The target is a flavin-nucleotide-binding protein from Methanobacteriales, with the sequence: MLNEEMMEVIEKERAYLATATPDGVPNVVPIGFIKPLDNKKVIIADSYMVKSRANLEKNPKVSFVVQDAARYPYQFKGTVEIFKKGEHFDAVVEWVKDVNPLAPKPKAAVVITITEIYSVKVGDKGKKIA

The starting antibody Fv, numbered sequentially along each chain, is: VH: QVQLQHSGGGLEQPGGSLRISCAASGFTGSLYRTSWVRQAPGKGLQWVSTIFGEESTTHYADSVRGRFTVSRDTSKNMVYLQMNSLRVEDTALYYCVKTPFTRVFWGQGTLVTVSS VL: DIQMTQSPATLSVSPGETVTLSCRASQSVRYDLAWYRHKAGQAPMILVSGASKRSSGAPARFSGSGYGTEFTLTITSLQSEDFAVYYCLQPITFRLTFGQGTKVEVK

All structures and binding outcomes described here are computed predictions, not measurements.

What happens when the starting design takes on light Y31L/D32Y/T93R?

Predicted binding is far weaker. In the starting design, light Y31 rests against target V99, light D32 forms a salt bridge with target K35, and light T93 touches target E8. The mutations remove the charge that pairs with K35 and add bulk at positions 32 and 93. Either could hurt, but the variant cannot be placed reliably on the target, so the cause is unclear. The starting design remains the current lead.

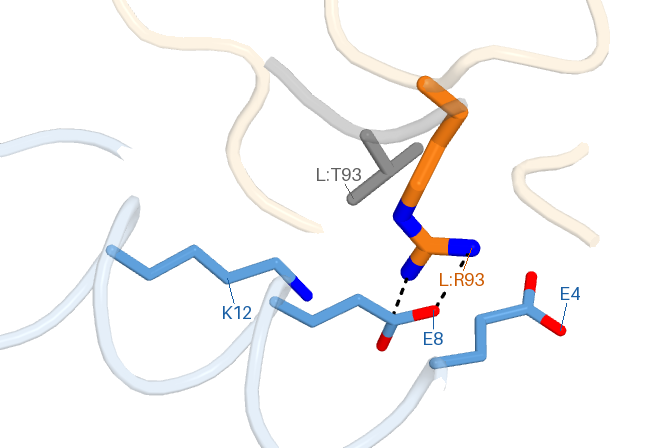
Light T93R is shown near target E4, E8 and K12, with the old side chain gray, the new one orange and target residues blue. Dashes in these pictures mark polar contacts in a single prediction; the discussion ignores those that don't recur across predictions.

How does heavy R33N/F101D fare together with light K53R?

It is predicted to destabilize the complex severely, and is dropped. Heavy R33 normally pairs with target E11, heavy F101 sits among target K35, I43, A91 and W95, and light K53 lies against target D98. No dependable bound structure emerges. Putting a carboxylate in a largely hydrophobic pocket while giving up a salt bridge is a plausible explanation.

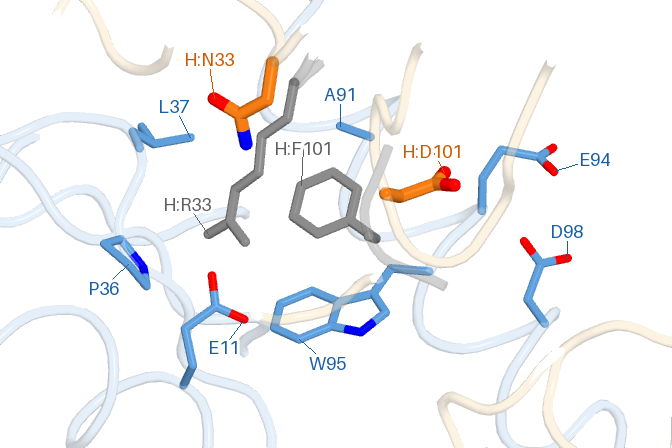
Heavy F101D and R33N are laid onto the earlier pose beside target E11, P36, L37, A91 and W95.

What about heavy T28Q/F52M with light F94S?

Predicted affinity rises. Light F94 lay against target E4 and E8, whereas serine hydrogen-bonds to E4, which may suit this acidic helix. Heavy M52 keeps the phenylalanine's contact with target D38 but not those with M7 and L37. Nearby, heavy T57 gains packing and a hydrogen bond with target N39. Heavy position 28 makes no lasting contact before or after. The credit cannot be divided, and all three mutations enter the current lead.

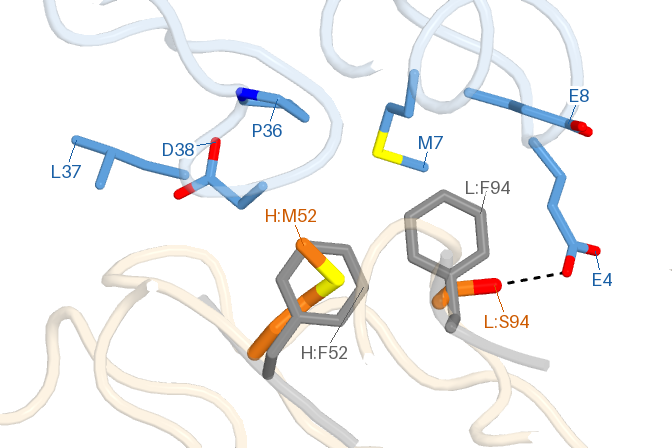
Heavy F52M and light F94S appear with target E4, M7, E8, L37 and D38.

What comes of heavy G53M/E55D plus light Y31D/D32S?

The result is a large predicted loss, so the current lead stands. There, heavy G53 hydrogen-bonds backbone to backbone with target L37, and heavy E55 lies along target D38 and forms a salt bridge with K40. A side chain at 53 may crowd this close approach, and the shorter aspartate may not reach K40. The light mutations also remove the ring on target V99 and the charge facing K35. With no trustworthy placement for the variant, these remain inferences.

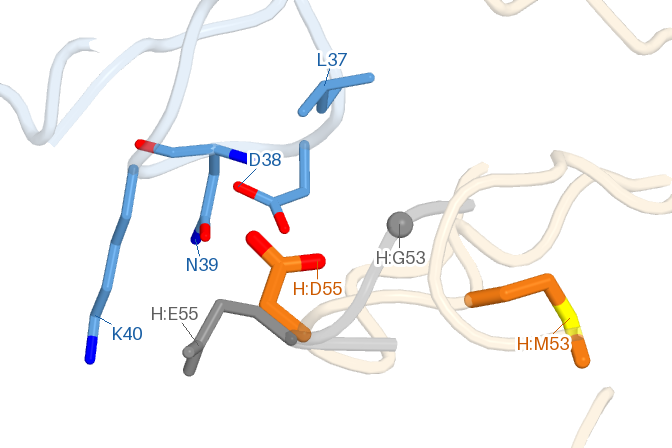
Heavy E55D and G53M are superimposed on the earlier pose near target L37, D38, N39 and K40.

How does the complex respond to light R30Q/I92L?

The pair is predicted to stabilize it. Light R30 sat against target K12, while glutamine hydrogen-bonds to that residue's backbone, perhaps benefiting from being neutral beside a lysine. Light L92 preserves the packing on target E11 and K12 and adds a hydrogen bond from its own backbone to K35. Some contacts disappear, including the salt bridge from light D32 to target K35, but the trade appears favorable. Both mutations are carried forward.

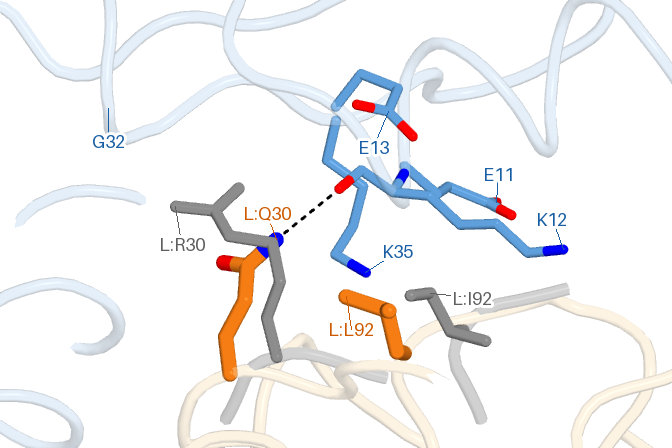
Light R30Q and I92L are drawn with target E11, K12, E13, G32 and K35.

What is the effect of heavy R33F/R103I with light Y31R/L92Y?

Predicted affinity falls sharply, and none of the mutations is kept. In the current lead, heavy R33 forms a salt bridge with target E11 and hydrogen-bonds to the P36 backbone, while heavy R103 pairs with target E94 and D98. Hydrophobic side chains cannot supply these bonds. The light mutations also put a charge beside target V99 and a bulky ring near E11 and K12. The variant's position is too uncertain to show which change matters most.

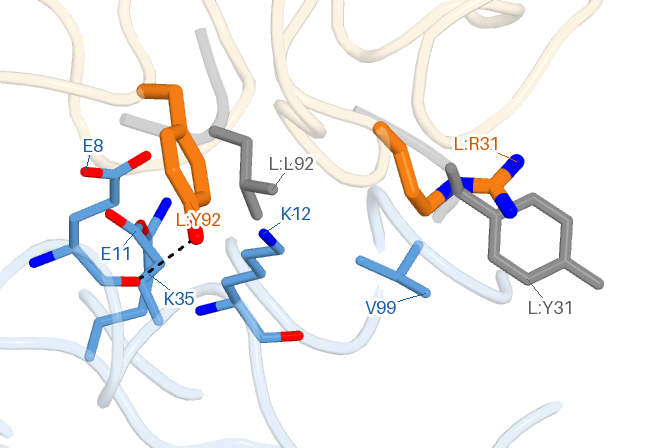
Light L92Y and Y31R are shown with target E8, E11, K12, K35 and V99.

What does heavy G29S do alongside light S94Y?

The combination is predicted to be strongly deleterious, leaving the current lead in place. Heavy G29 only grazes target E87, and light S94 only grazes target E11, so the old contacts do not explain the result. The new ones cannot be modelled reliably. Losing glycine's flexibility could distort the heavy loop, or the tyrosine could fit poorly in this setting.

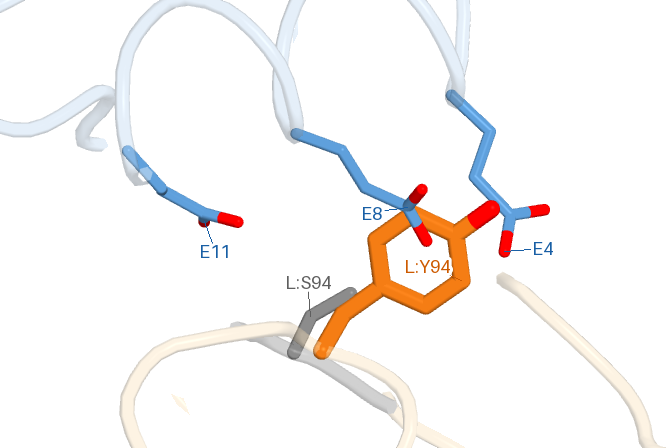
Light S94Y is laid onto the earlier pose next to target E4, E8 and E11.

And if light S94Y comes with heavy S30T/P100I/T102V?

Predicted binding is stronger, and this design becomes the current lead. Light Y94 packs against target E8 and hydrogen-bonds to it, while its backbone bonds to E11. Heavy T30 retains the backbone hydrogen bond to target E87, heavy I100 just reaches target A91, and heavy V102 settles against target D98. Heavy H59 and R65 also gain polar contacts with target E4. Tyrosine can therefore fit at light 94, suggesting that the previous loss involves heavy G29S or that the ring needs these accompanying changes.

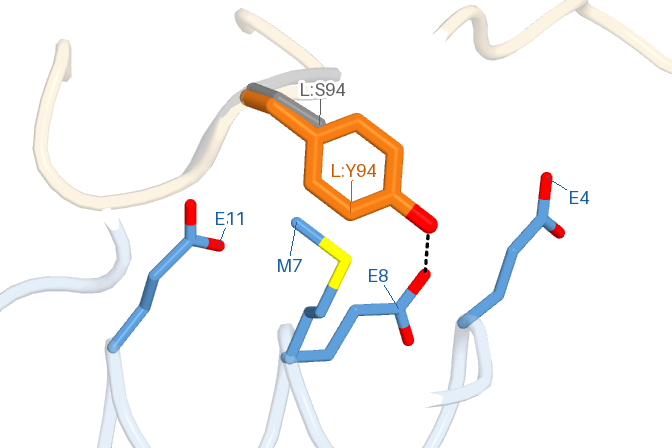
Light S94Y appears beside target E4, M7, E8 and E11.

Where does heavy L31I with light K53T/Y94F leave things?

It is predicted to be neutral. Heavy I31 keeps leucine's contacts with target L37, E87 and H88 and adds A91. Light T53 touches target D98 and hydrogen-bonds to its backbone, where lysine hardly reached. Light F94 loses the hydrogen bond to target E8 but packs against E4 and E8, and light R95 gains salt bridges to both. These shifts may offset one another, and the current lead is retained.

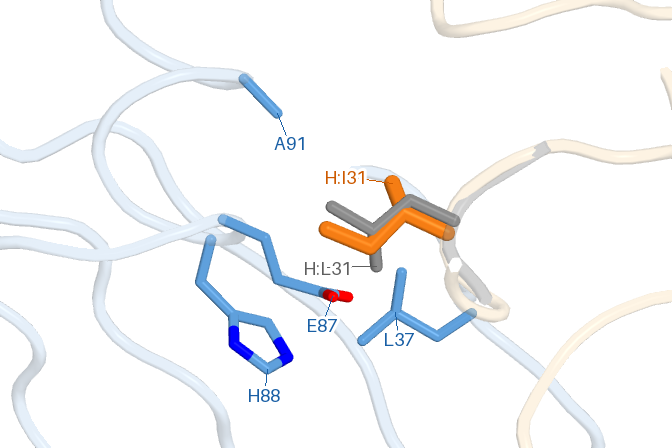
Heavy L31I is shown among target L37, E87, H88 and A91.

How does heavy T58S with light K53R/Y94F compare?

Predicted affinity is about the same, so the mutations are not adopted. Heavy S58 loses a marginal contact with target E4, while light R53 gains a salt bridge with target D98. Light F94 again keeps its ring against target E8 and its backbone bond to E11. The tyrosine hydroxyl thus seems dispensable, and an added salt bridge does not guarantee a predicted gain.

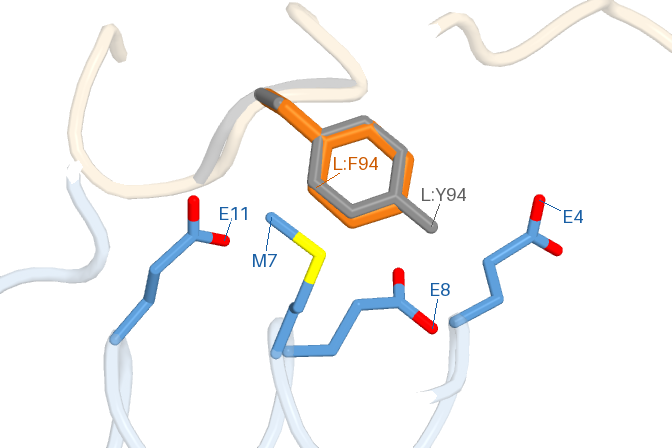
Light Y94F is drawn with target E4, M7, E8 and E11.

What follows from heavy G53R/F101L?

Predicted binding is weaker, and the current lead stays. Heavy R53 forms a salt bridge with target D38, but loses glycine's backbone bond to L37 and brings positive charge near K41. Neighboring heavy E54 loses its bonds to target D38 and K41. Heavy L101 still touches target K35, A91 and W95 and adds a backbone bond to K35, but no longer reaches I43. A disturbed loop, a less completely filled pocket or both could be responsible.

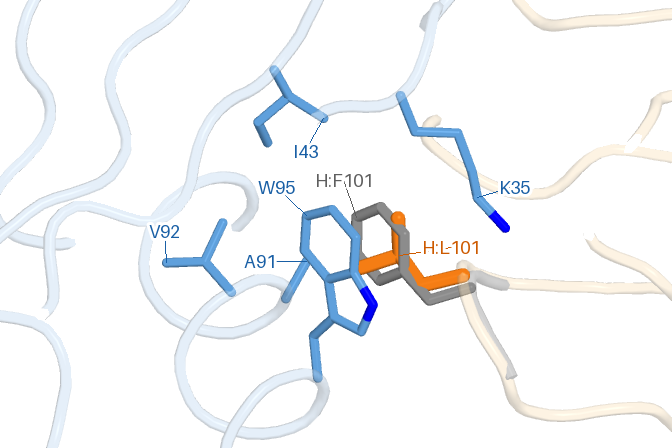
Heavy F101L is shown with target K35, I43, A91, V92 and W95.

What changes with heavy T30E/E55Q and light Y31H?

Predicted binding is essentially unchanged. Heavy E30 loses the backbone bond to target E87. Heavy Q55 gives up the salt bridge with target K40, but keeps its packing and backbone bond and no longer sets a negative charge beside D38, which may compensate. Light H31 rests on target V99 as tyrosine did. The set appears tolerated, but it is not carried forward.

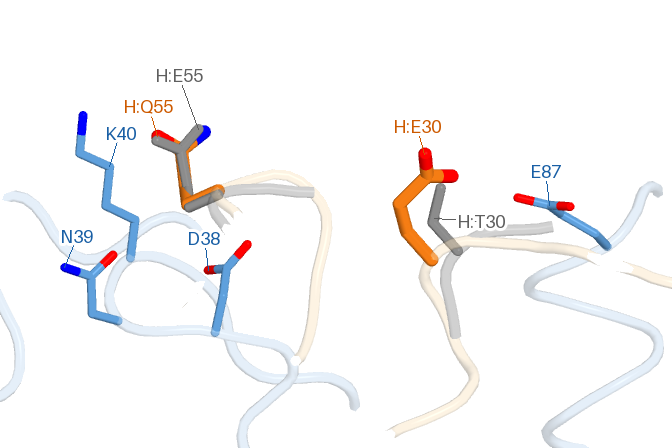
Heavy E55Q and T30E appear with target D38, N39, K40 and E87.

What if heavy G53R is paired with light L92P?

This design is predicted to destabilize the complex and is set aside. Heavy R53 again trades the backbone bond with target L37 for a salt bridge to D38, close to the like charge of K41. Light P92 only brushes target E11 and K35, losing leucine's packing and backbone bond. Heavy L31 also loses contact with target L37. Neither mutation is tested alone, but every design replacing heavy G53 shows a predicted loss, which suggests that glycine suits this spot.

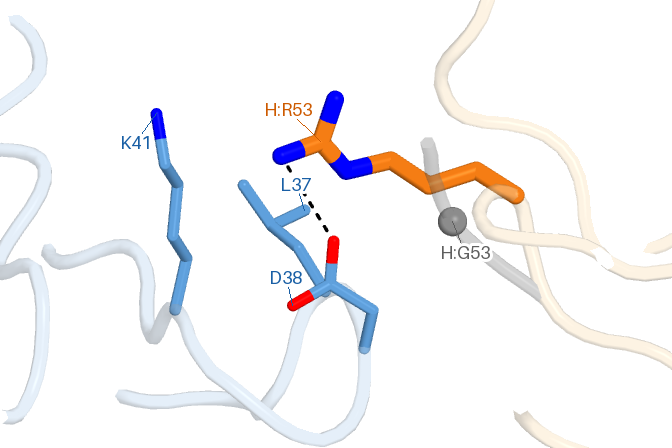
Heavy G53R is drawn beside target L37, D38 and K41.

How does heavy E54D/T57G/F101D turn out?

Predicted affinity falls steeply, so the current lead holds. Heavy E54 had a salt bridge with target K41, which a shorter acid might miss. Heavy T57 touched target M7, D38 and N39 and hydrogen-bonded to N39, and glycine removes its side chain. Aspartate at heavy 101 again offers a charge to the pocket around target I43 and W95. No credible bound arrangement is found. Both designs containing F101D suffer large predicted losses, although neither isolates it.

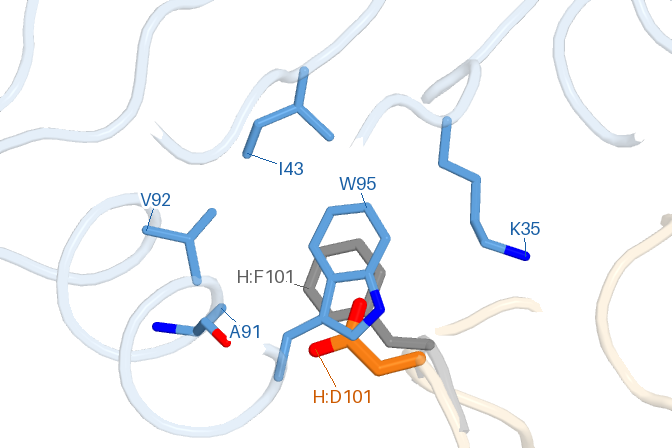
Heavy F101D is superimposed on the earlier pose among target K35, I43, A91, V92 and W95.

Which design is best overall?

It carries heavy T28Q/S30T/F52M/P100I/T102V and light R30Q/I92L/F94Y. Its interface is modelled with confidence, and its predicted binding is far stronger than that of the starting design.

Its sequence is: VH: QVQLQHSGGGLEQPGGSLRISCAASGFQGTLYRTSWVRQAPGKGLQWVSTIMGEESTTHYADSVRGRFTVSRDTSKNMVYLQMNSLRVEDTALYYCVKTIFVRVFWGQGTLVTVSS VL: DIQMTQSPATLSVSPGETVTLSCRASQSVQYDLAWYRHKAGQAPMILVSGASKRSSGAPARFSGSGYGTEFTLTITSLQSEDFAVYYCLQPLTYRLTFGQGTKVEVK

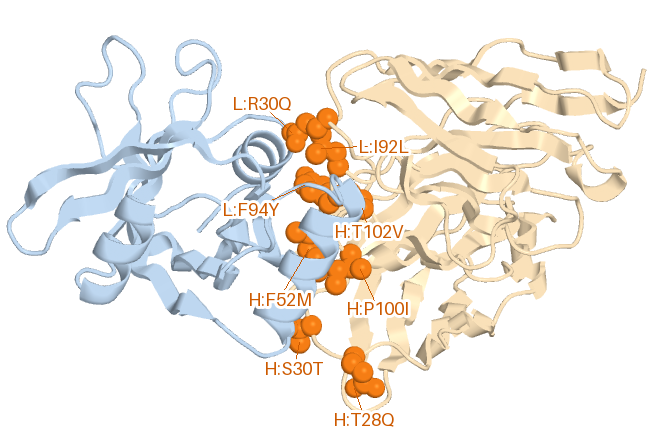
The whole final complex is shown with the target pale blue, the binder pale orange and side chains that differ from the start as orange spheres.

What does this target want from a binder?

The predictions favor a large hydrophobic side chain, here phenylalanine, at heavy 101 against target K35, I43, A91 and W95. Around it, they favor arginines at heavy 33 and 103 to meet target E11, E94 and D98, and leucine or isoleucine at heavy 31. Along target L37 to K41, the preferred loop has glycine at heavy 53, glutamate at 54, glutamate or glutamine at 55, and threonine at 57.

On the light chain, they favor glutamine at 30 and leucine at 92 near target K12, a ring at 31 against target V99, aspartate at 32 facing target K35, and tyrosine or phenylalanine at 94 against target E8.

They argue against a charge at heavy 101, bulk at heavy 53, removal of the interface arginines, proline at light 92 and possibly replacement of heavy G29. Because the mutations come in groups, each of these preferences is an inference from combined changes.